# Fitting a minibinder to a Bacillota phosphoesterase

A surface that mixes aromatic rings, small side chains and charged groups poses a chemical problem: covering its nonpolar parts can be favorable, but any polar group buried along the way loses its water and needs a new partner. An 81-residue helical minibinder faces such a site on a phosphoesterase from Bacillota. All structures and binding effects here come from computation, not experiment.

Target sequence: MKIAVFSDTHGLAQGMIDAVREYRPDQVIHLGDGMRDAERLMREFPEIPVCTVPGNCDYDSYDPEYKVIDLCGMKAFLTHGHRYAVRSGRLDTLLYAAECSGAQIVMFGHTHRAGYDNIGGLFVLNPGTAGQGLNRTWAKLELGPTGEIHCEICKIK

Starting binder, the first lead: QSREEEKRDKEFIKRLAYGPSLPDDGGDKLSNNAISPEEKELIDAALETLNVAEENLPPEKKYLLQDIKEVREYLRKKRAQ

Predicted starting complex, target first:
């Protein structure tokens, strides 16, 4: 299962759209601070499911602050992260929330710092910012039927 | 068996209450008691985690509901200071 993960597009959707056109994922995830950008992506690729959570800059959203979704038989906890003090460098409240939800995968944004790691049995991913700047990124997340997880941080071109 | 798991769960919930406000702080009794912006942010993060925990609590862990309610009440009072 091929998943494209984006966050923090901040009004600059074209790089994300181009990445999706080339990669042709089975699912797109947008972790907030760009709900209008995600809506534009949905219009461009109506057959590709897009899951979103609102960020701190998505003032007019009534969507849940977090979501738990099934990805290839695994549960993923999705949040922008701004409600879990992630900019302070602490992940403990975020990771506990994800654990309580039964997730094996945790995805968050907000910090604009791309990366992934295994922490306490959870696969934790931040795709970075796909918005304006020199270091714009997104993530390819590829899930196998027996729980294989392959992740690559990609540059927005 | 599950008594050890229950103890760990209750201890973690309790830690959410006292982590942001364990300023063992006793070092500066002359400072005002106002909560710093950093403390407010950590309290809000703990409150958010308690909400997620309650919303996803499986039936076998209902013993945590009272602990969650007590910690939430403590944090809300602390937040309002």
């Amino acid at each position: 299962m091929k998943i494209a993960v984006f966050s923090d597009t901040h009004g600059l959707a074209q790089g994300m759209i181009d990445a999706v056109r080339e990669y042709r994922p089975d699912q797109v995830i947008h972790l907030g601070d760009g709900m209008r950008d995600a809506e534009r992506l949905m219009r461009e690729f109506p057959e590709i499911p897009v899951c979103t959570v609102p960020g701190n800059c998505d003032y007019d959203s009534y969507d849940p602050e977090y979501k738990v979704i099934d990805l290839c038989g695994m549960k993923a906890f999705l949040t922008h992260g701004h409600r879990y003090a992630v900019r302070s460098g602490r992940l403990d409240t975020l990771l506990y929330a994800a654990e309580c939800s039964g997730a094996q995968i945790v995805m968050f944004g907000h910090t604009h710092r791309a990366g992934y790691d295994n922490i306490g049995g959870l696969f934790v991913l931040n795709p970075g910012t796909a918005g304006q700047g020199l270091n714009r990124t997104w993530a390819k997340l590829e899930l196998g039927p027996t729980g294989e997880i392959h992740c690559e941080i990609c540059k927005i071109k | 068996q599950s008594r050890e798991e229950e103890k760990r769960d209750k201890e973690f919930i309790k830690r959410l209450a006292y982590g942001p406000s364990l300023p063992d702080d006793g070092g500066d009794k002359l400072s005002n008691n106002a909560i710093s912006p950093e403390e407010k942010e950590l309290i809000d993060a703990a409150l958010e985690t308690l909400n997620v925990a309650e919303e996803n609590l499986p039936p076998e862990k209902k013993y945590l509901l009272q602990d969650i309610k007590e910690v939430r009440e403590y944090l809300r009072k602390k937040r309002a200071q």

Every substitution is made in the binder, and each design is compared with the current lead.

## p.Ala45Asn

What happens when alanine in helix 2 becomes an amide? Predicted affinity falls sharply. Ala45 rests against target Tyr84 and Thr93, whereas the asparagine design has no reliable binding pose. The larger side chain probably lacks room.

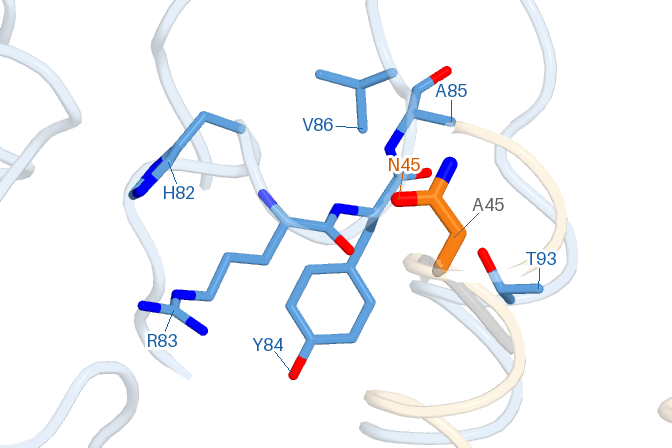
p.Ala45Asn overlaid on the earlier pose near Tyr84 and Thr93, with the old side chain gray, the new one orange and target residues blue. In every panel, a dashed line is a polar contact in that particular model; the text goes by what most predictions agree on, which may be fewer bonds.

## p.Ile13Trp

How does tryptophan fare in helix 1? The modelled interaction gets weaker. Ile13 only grazes target Tyr96, while Trp13 lies against target Cys100. That added contact leaves the decline unexplained.

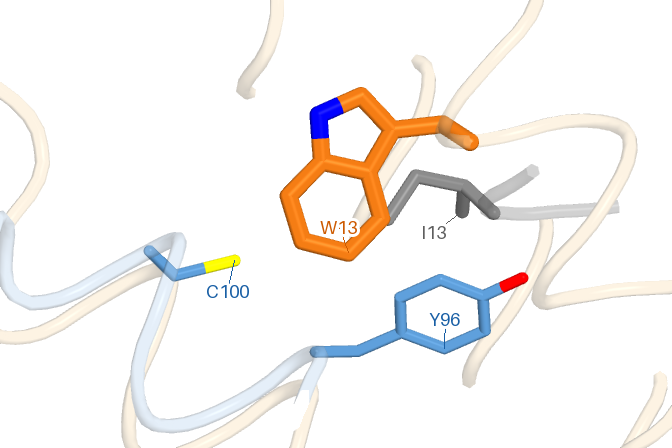
p.Ile13Trp with target Tyr96 and Cys100.

## p.Gly19Leu and p.Asn56Phe

What do hydrophobic replacements in helices 1 and 2 do together? The modelled interface improves, and this design becomes the current lead.

Gly19 has no lasting contact, but Leu19 packs against target Asp92 and makes a backbone hydrogen bond to target Arg90. Phe56 gives up asparagine's hydrogen bond to target Tyr66, keeps touching target Ser101, and spreads over target Tyr66, Val68 and Cys100. Covering more surface plausibly helps, though neither substitution can be credited alone.

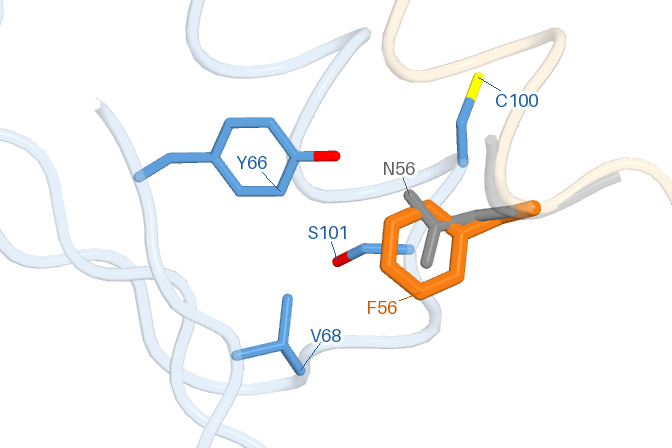
p.Asn56Phe with target Tyr66, Val68, Cys100 and Ser101.

## p.Leu19Tyr and p.Ala53Glu

What follows from an aromatic ring in helix 1 and an acid in helix 2? This is a far poorer predicted binder, with no dependable pose. In the current lead, Leu19 meets target Arg90 and Asp92, and Ala53 sits against target Cys100. Tyrosine may be too bulky, or glutamate may bury an unpaired charge.

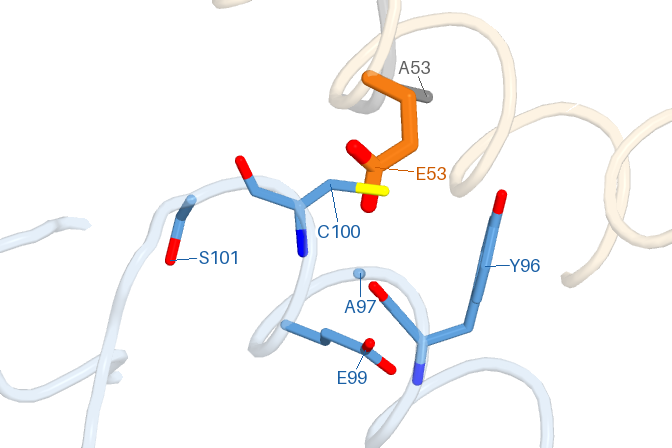
p.Ala53Glu overlaid on the earlier pose near target Tyr96, Glu99 and Cys100.

## p.Phe12Val

Does shrinking a helix 1 side chain matter? Predicted affinity is essentially unchanged. Phe12 leans on target Tyr96, and Val12 keeps no steady contact, so the ring seems dispensable in this background. The current lead retains phenylalanine.

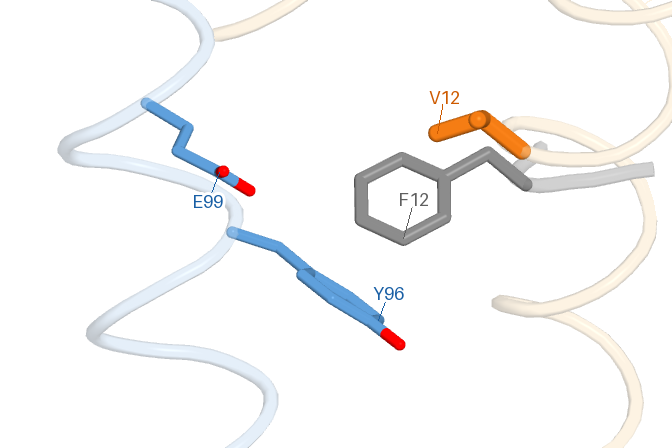
p.Phe12Val with target Tyr96 and Glu99.

## p.Asp44Arg

What does reversing a charge in helix 2 do? It is expected to reduce affinity. Both side chains merely brush target Arg83, and binder Leu19 gains packing with target Tyr96. Repulsion between the arginines is conceivable, but the contacts establish no cause.

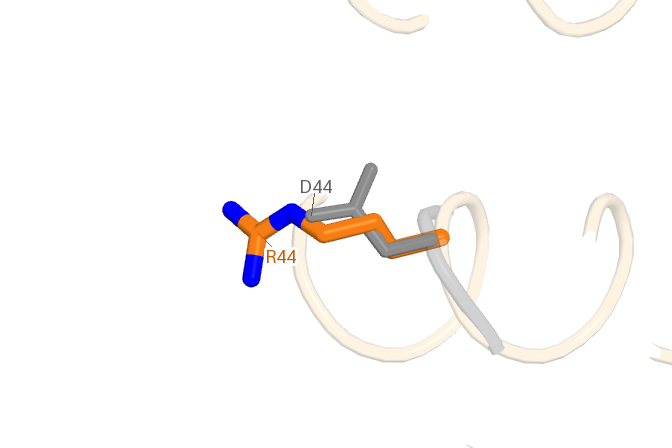
p.Asp44Arg, with no target residue near enough to draw.

## p.Ala45Ser and p.Glu48Ala

How does adding a hydroxyl while removing an acid change helix 2? The modelled interaction gets stronger, and both substitutions enter the current lead.

Ser45 preserves alanine's packing on target Tyr84 and Thr93 and adds a hydrogen bond to Thr93. A hydroxyl may fit where asparagine's amide does not. Ala48 still touches target Tyr84 but loses glutamate's packing and salt bridge with target Arg83; exposed ion pairs often contribute little because water competes for them. Binder Arg15 also gains contact with target Tyr96, and binder Leu19 with target Thr93 and Tyr96. The benefit belongs to the two substitutions jointly.

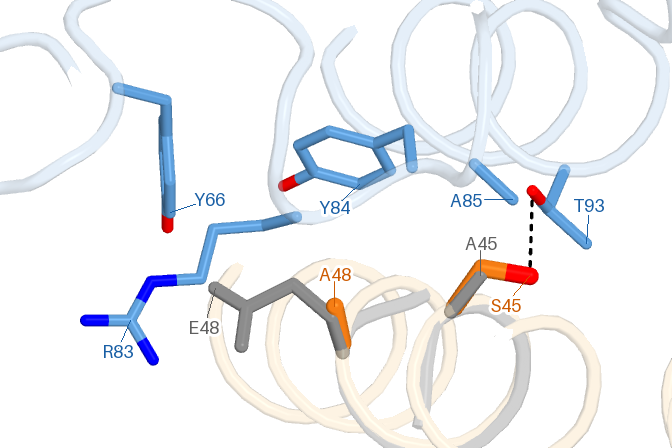
p.Ala45Ser and p.Glu48Ala with target Arg83, Tyr84 and Thr93.

## p.Ser21Ala and p.Glu41Arg

What about removing a helix 1 hydroxyl and reversing a helix 2 charge? The modelled interface deteriorates. The backbone hydrogen bond from position 21 to target Arg90 disappears, and Arg41 only skims target Ala85, where Glu41 packs. Binder Arg15 and Leu42 also lose packing on target Tyr96 and Arg90, respectively. Either substitution could be behind this loosening.

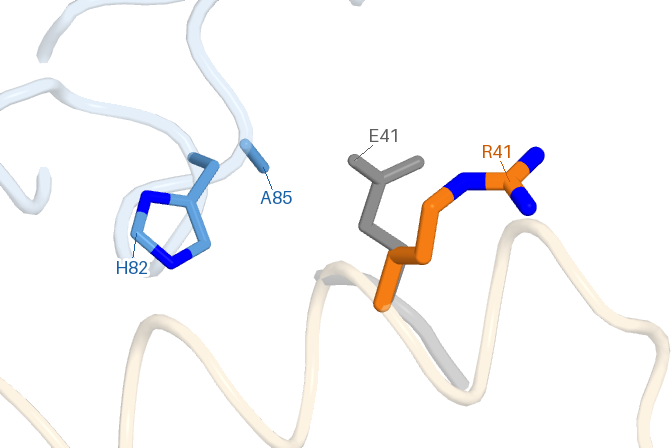
p.Glu41Arg with target His82 and Ala85.

## p.Leu16Ile

Can swapping isomers in helix 1 make a difference? Predicted affinity rises, so Ile16 joins the current lead. Both side chains pack against target Tyr96, while binder Leu42 loses its packing on target Arg90. Branching nearer the backbone may suit the ring better, though the contacts alone do not explain the gain.

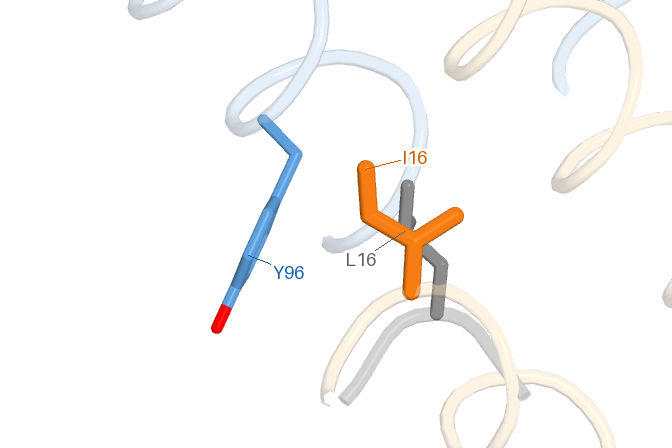
p.Leu16Ile with target Tyr96.

## p.Asp44Phe

How does a ring compare with this helix 2 aspartate? The design is a poorer predicted binder. Phe44, like Asp44, hardly reaches target Arg83, although binder Arg15 gains a hydrogen bond to target Tyr96. Both replacements tried here remove a negative charge, so aspartate may offer a loose electrostatic attraction.

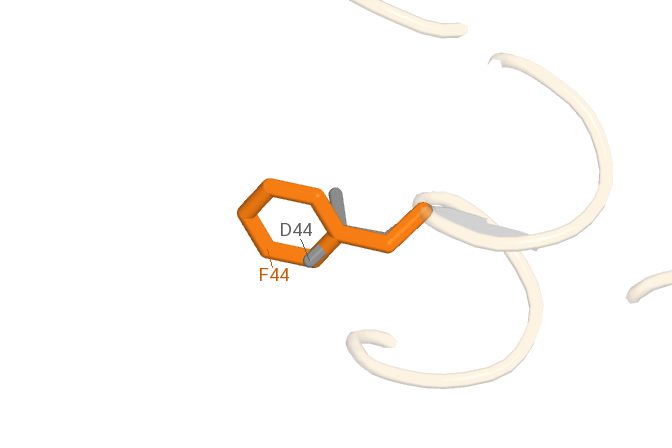
p.Asp44Phe, with no target residue close enough to show.

## p.Arg76Glu

Does a charge reversal in helix 3 register? The modelled interaction holds about level, and the substitution is not kept. Neither side chain steadily touches the target. The hydrogen bond between binder Arg15 and target Tyr96 appears again, without evident benefit.

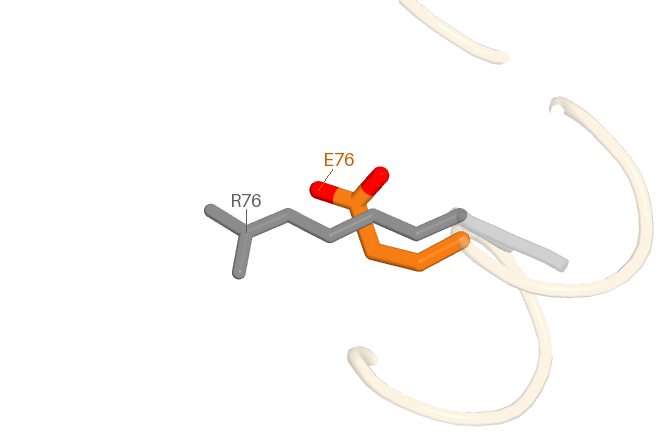
p.Arg76Glu, with no target residue within drawing range.

## p.Leu19Lys

What if this helix 1 leucine becomes a lysine? Predicted affinity falls. Lys19 still packs on target Asp92 and Tyr96, adding a salt bridge to the former and a hydrogen bond to the latter. However, it loses leucine's packing on target Thr93 and the backbone bond to target Arg90. The new polar contacts apparently cannot repay those losses and the cost of stripping water from a charge.

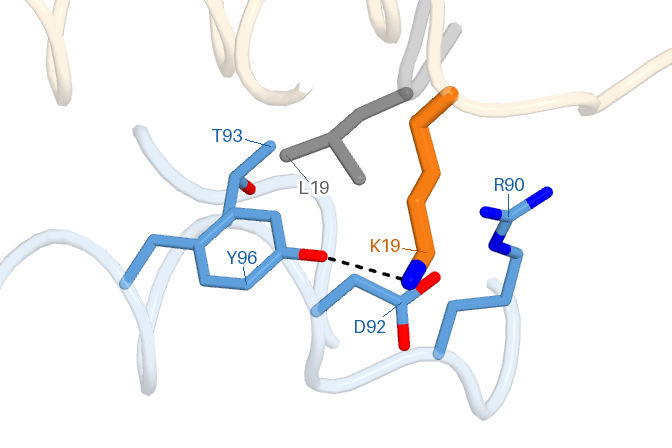
p.Leu19Lys with target Arg90, Asp92, Thr93 and Tyr96.

## p.Lys10Arg

Does the choice of base matter early in helix 1? Predicted binding stays much the same. The charge is conserved and neither residue holds a target contact. Lys10 remains.

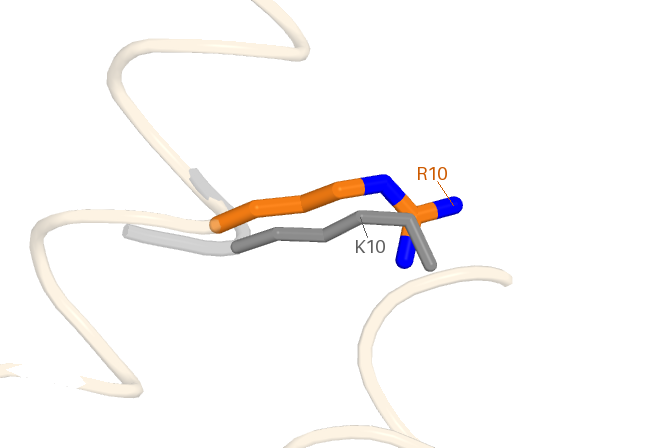
p.Lys10Arg, with no target residue near enough to draw.

## p.Leu42Ala and p.Thr49Phe

What comes of shrinking one helix 2 residue and enlarging another? The modelled interface deteriorates severely, leaving no trustworthy pose. In the current lead, Leu42 only grazes target Ala85, Ser88 and Arg90. Thr49 hydrogen-bonds to the backbone of target Thr93 and nestles against target Tyr96 and Ala97. Phenylalanine cannot make that bond and is much larger, so it is the likelier cause, although this design cannot separate the two.

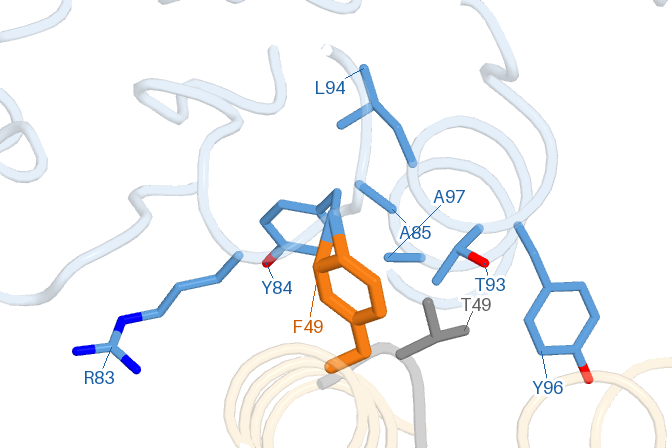
p.Thr49Phe with target Thr93, Tyr96 and Ala97.

## p.Thr49His

How does a polar ring behave at that same position? It is expected to reduce affinity greatly, and again no convincing pose emerges. This time the loss traces to position 49 alone. Histidine can form hydrogen bonds, but probably cannot reproduce threonine's short reach to the backbone of target Thr93 while fitting beside target Tyr96 and Ala97.

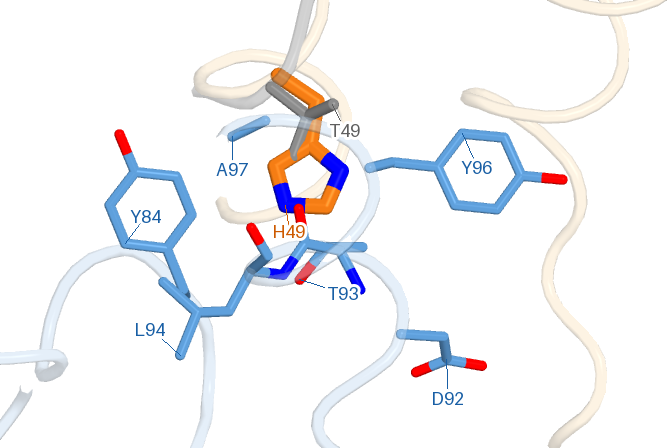
p.Thr49His overlaid on the earlier pose near target Thr93, Tyr96 and Ala97.

## p.Asp24Ser

What does removing a loop charge do? Predicted affinity scarcely moves, and Asp24 stays. Neither residue engages the target consistently, and binder Arg15 again hydrogen-bonds to target Tyr96 with no clear gain.

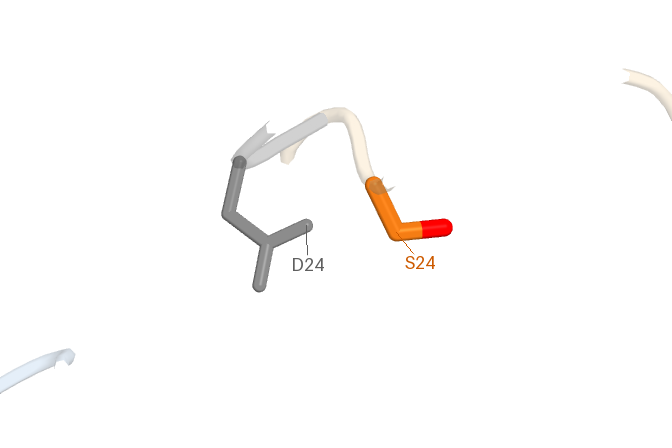
p.Asp24Ser, with the old binder overlaid on the new pose and no target residue near enough to draw.

## p.Ser21Lys and p.Arg76Glu

What results from a new base in helix 1 alongside the helix 3 charge reversal? The modelled interaction is about as strong as before, and neither substitution is adopted. Ser21 has no steady contact in the current lead. Lys21 forms a salt bridge with target Asp92 but also lies against positively charged target Arg90, so attraction and repulsion may cancel. Position 76 still makes no lasting contact.

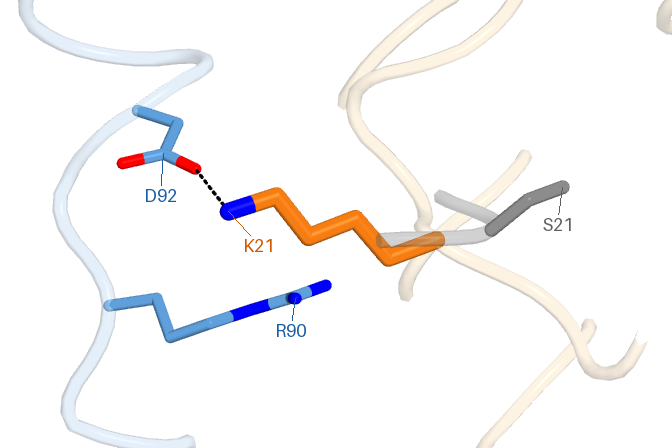
p.Ser21Lys with target Arg90 and Asp92.

## p.Pro20Glu

How does an acid fare in place of proline in helix 1? The modelled interaction gets weaker. Pro20 lightly touches target Arg90, while Glu20 finds no steady partner, although binder Arg15 hydrogen-bonds to target Tyr96. Proline's rigidity may help position neighboring binder Leu19.

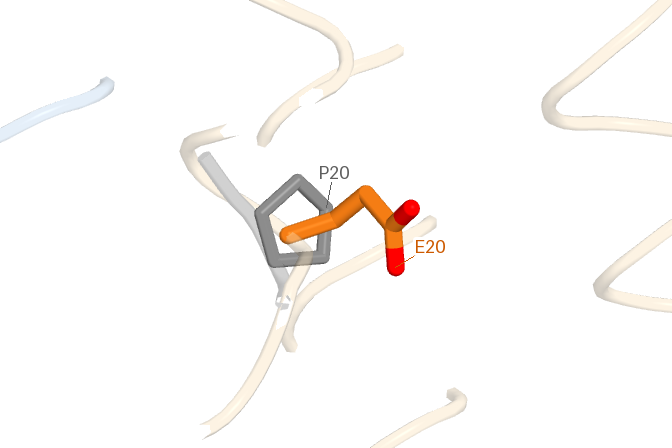
p.Pro20Glu, with no target residue close enough to show.

## p.Val52Ile and p.Phe56Asn

What happens when a helix 2 valine grows and position 56 reverts? Predicted affinity falls steeply. Ile52 keeps valine's contacts with target Tyr66 and Ala97 but loses target Phe77. Asn56 touches only target Ser101, giving up the ring's packing on target Tyr66 and Val68. Thinner coverage of this hydrophobic patch is a plausible cause, with each substitution's share unknown.

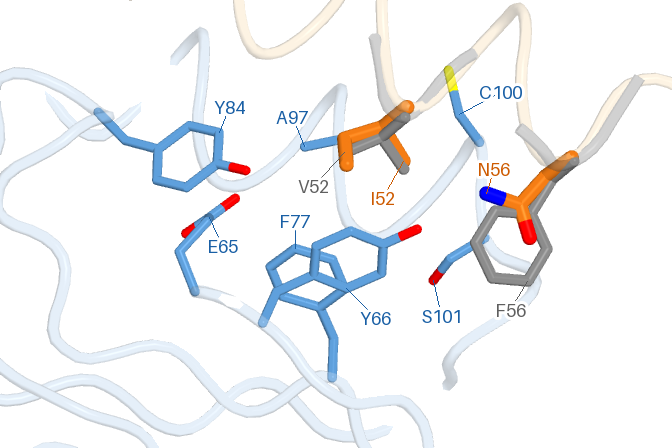
p.Val52Ile and p.Phe56Asn with target Tyr66, Phe77, Ala97 and Ser101.

## The resulting binder

The best design carries p.Leu16Ile, p.Gly19Leu, p.Ala45Ser, p.Glu48Ala and p.Asn56Phe. It is a far better predicted binder than the start, with a confidently modelled interface.

Final sequence: QSREEEKRDKEFIKRIAYLPSLPDDGGDKLSNNAISPEEKELIDSALATLNVAEEFLPPEKKYLLQDIKEVREYLRKKRAQ

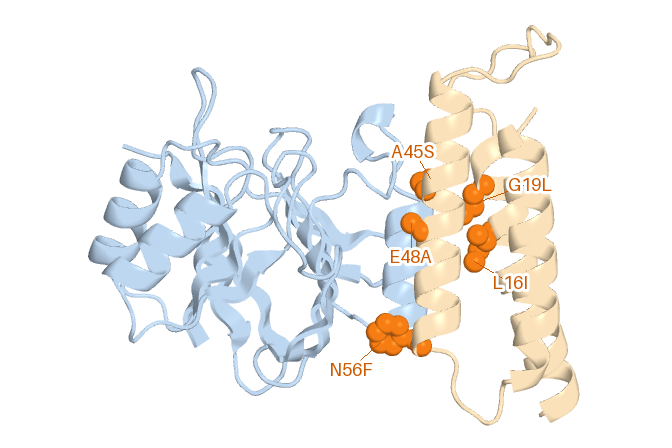
The final complex, with the target pale blue, the binder pale orange and side chains that differ from the start as orange spheres.

## What this target wants

The predictions favor compact side chains where binder helix 2 meets the target closely: Ser45 and Thr49 hydrogen-bonding to target Thr93, Ala48 against target Tyr84, and Ala53 against target Cys100. Further along, they favor hydrophobic cover, with Val52 over target Tyr66, Phe77 and Ala97, and Phe56 over target Tyr66 and Val68. Helix 1 is best served by aliphatic Ile16 and Leu19 against target Tyr96, with Leu19 also reaching target Arg90, Asp92 and Thr93. Binder Phe12 contacts target Tyr96, Glu99 and Cys100, though valine is tolerated in an earlier design.

The models argue for keeping binder Pro20 and Asp44, and for avoiding rings at 49, asparagine at 45, tryptophan at 13 and lysine at 19. The substitutions tried at binder positions 10, 24 and 76 matter little. Overall, the predictions favor close fit and short, well-placed hydrogen bonds over added salt bridges.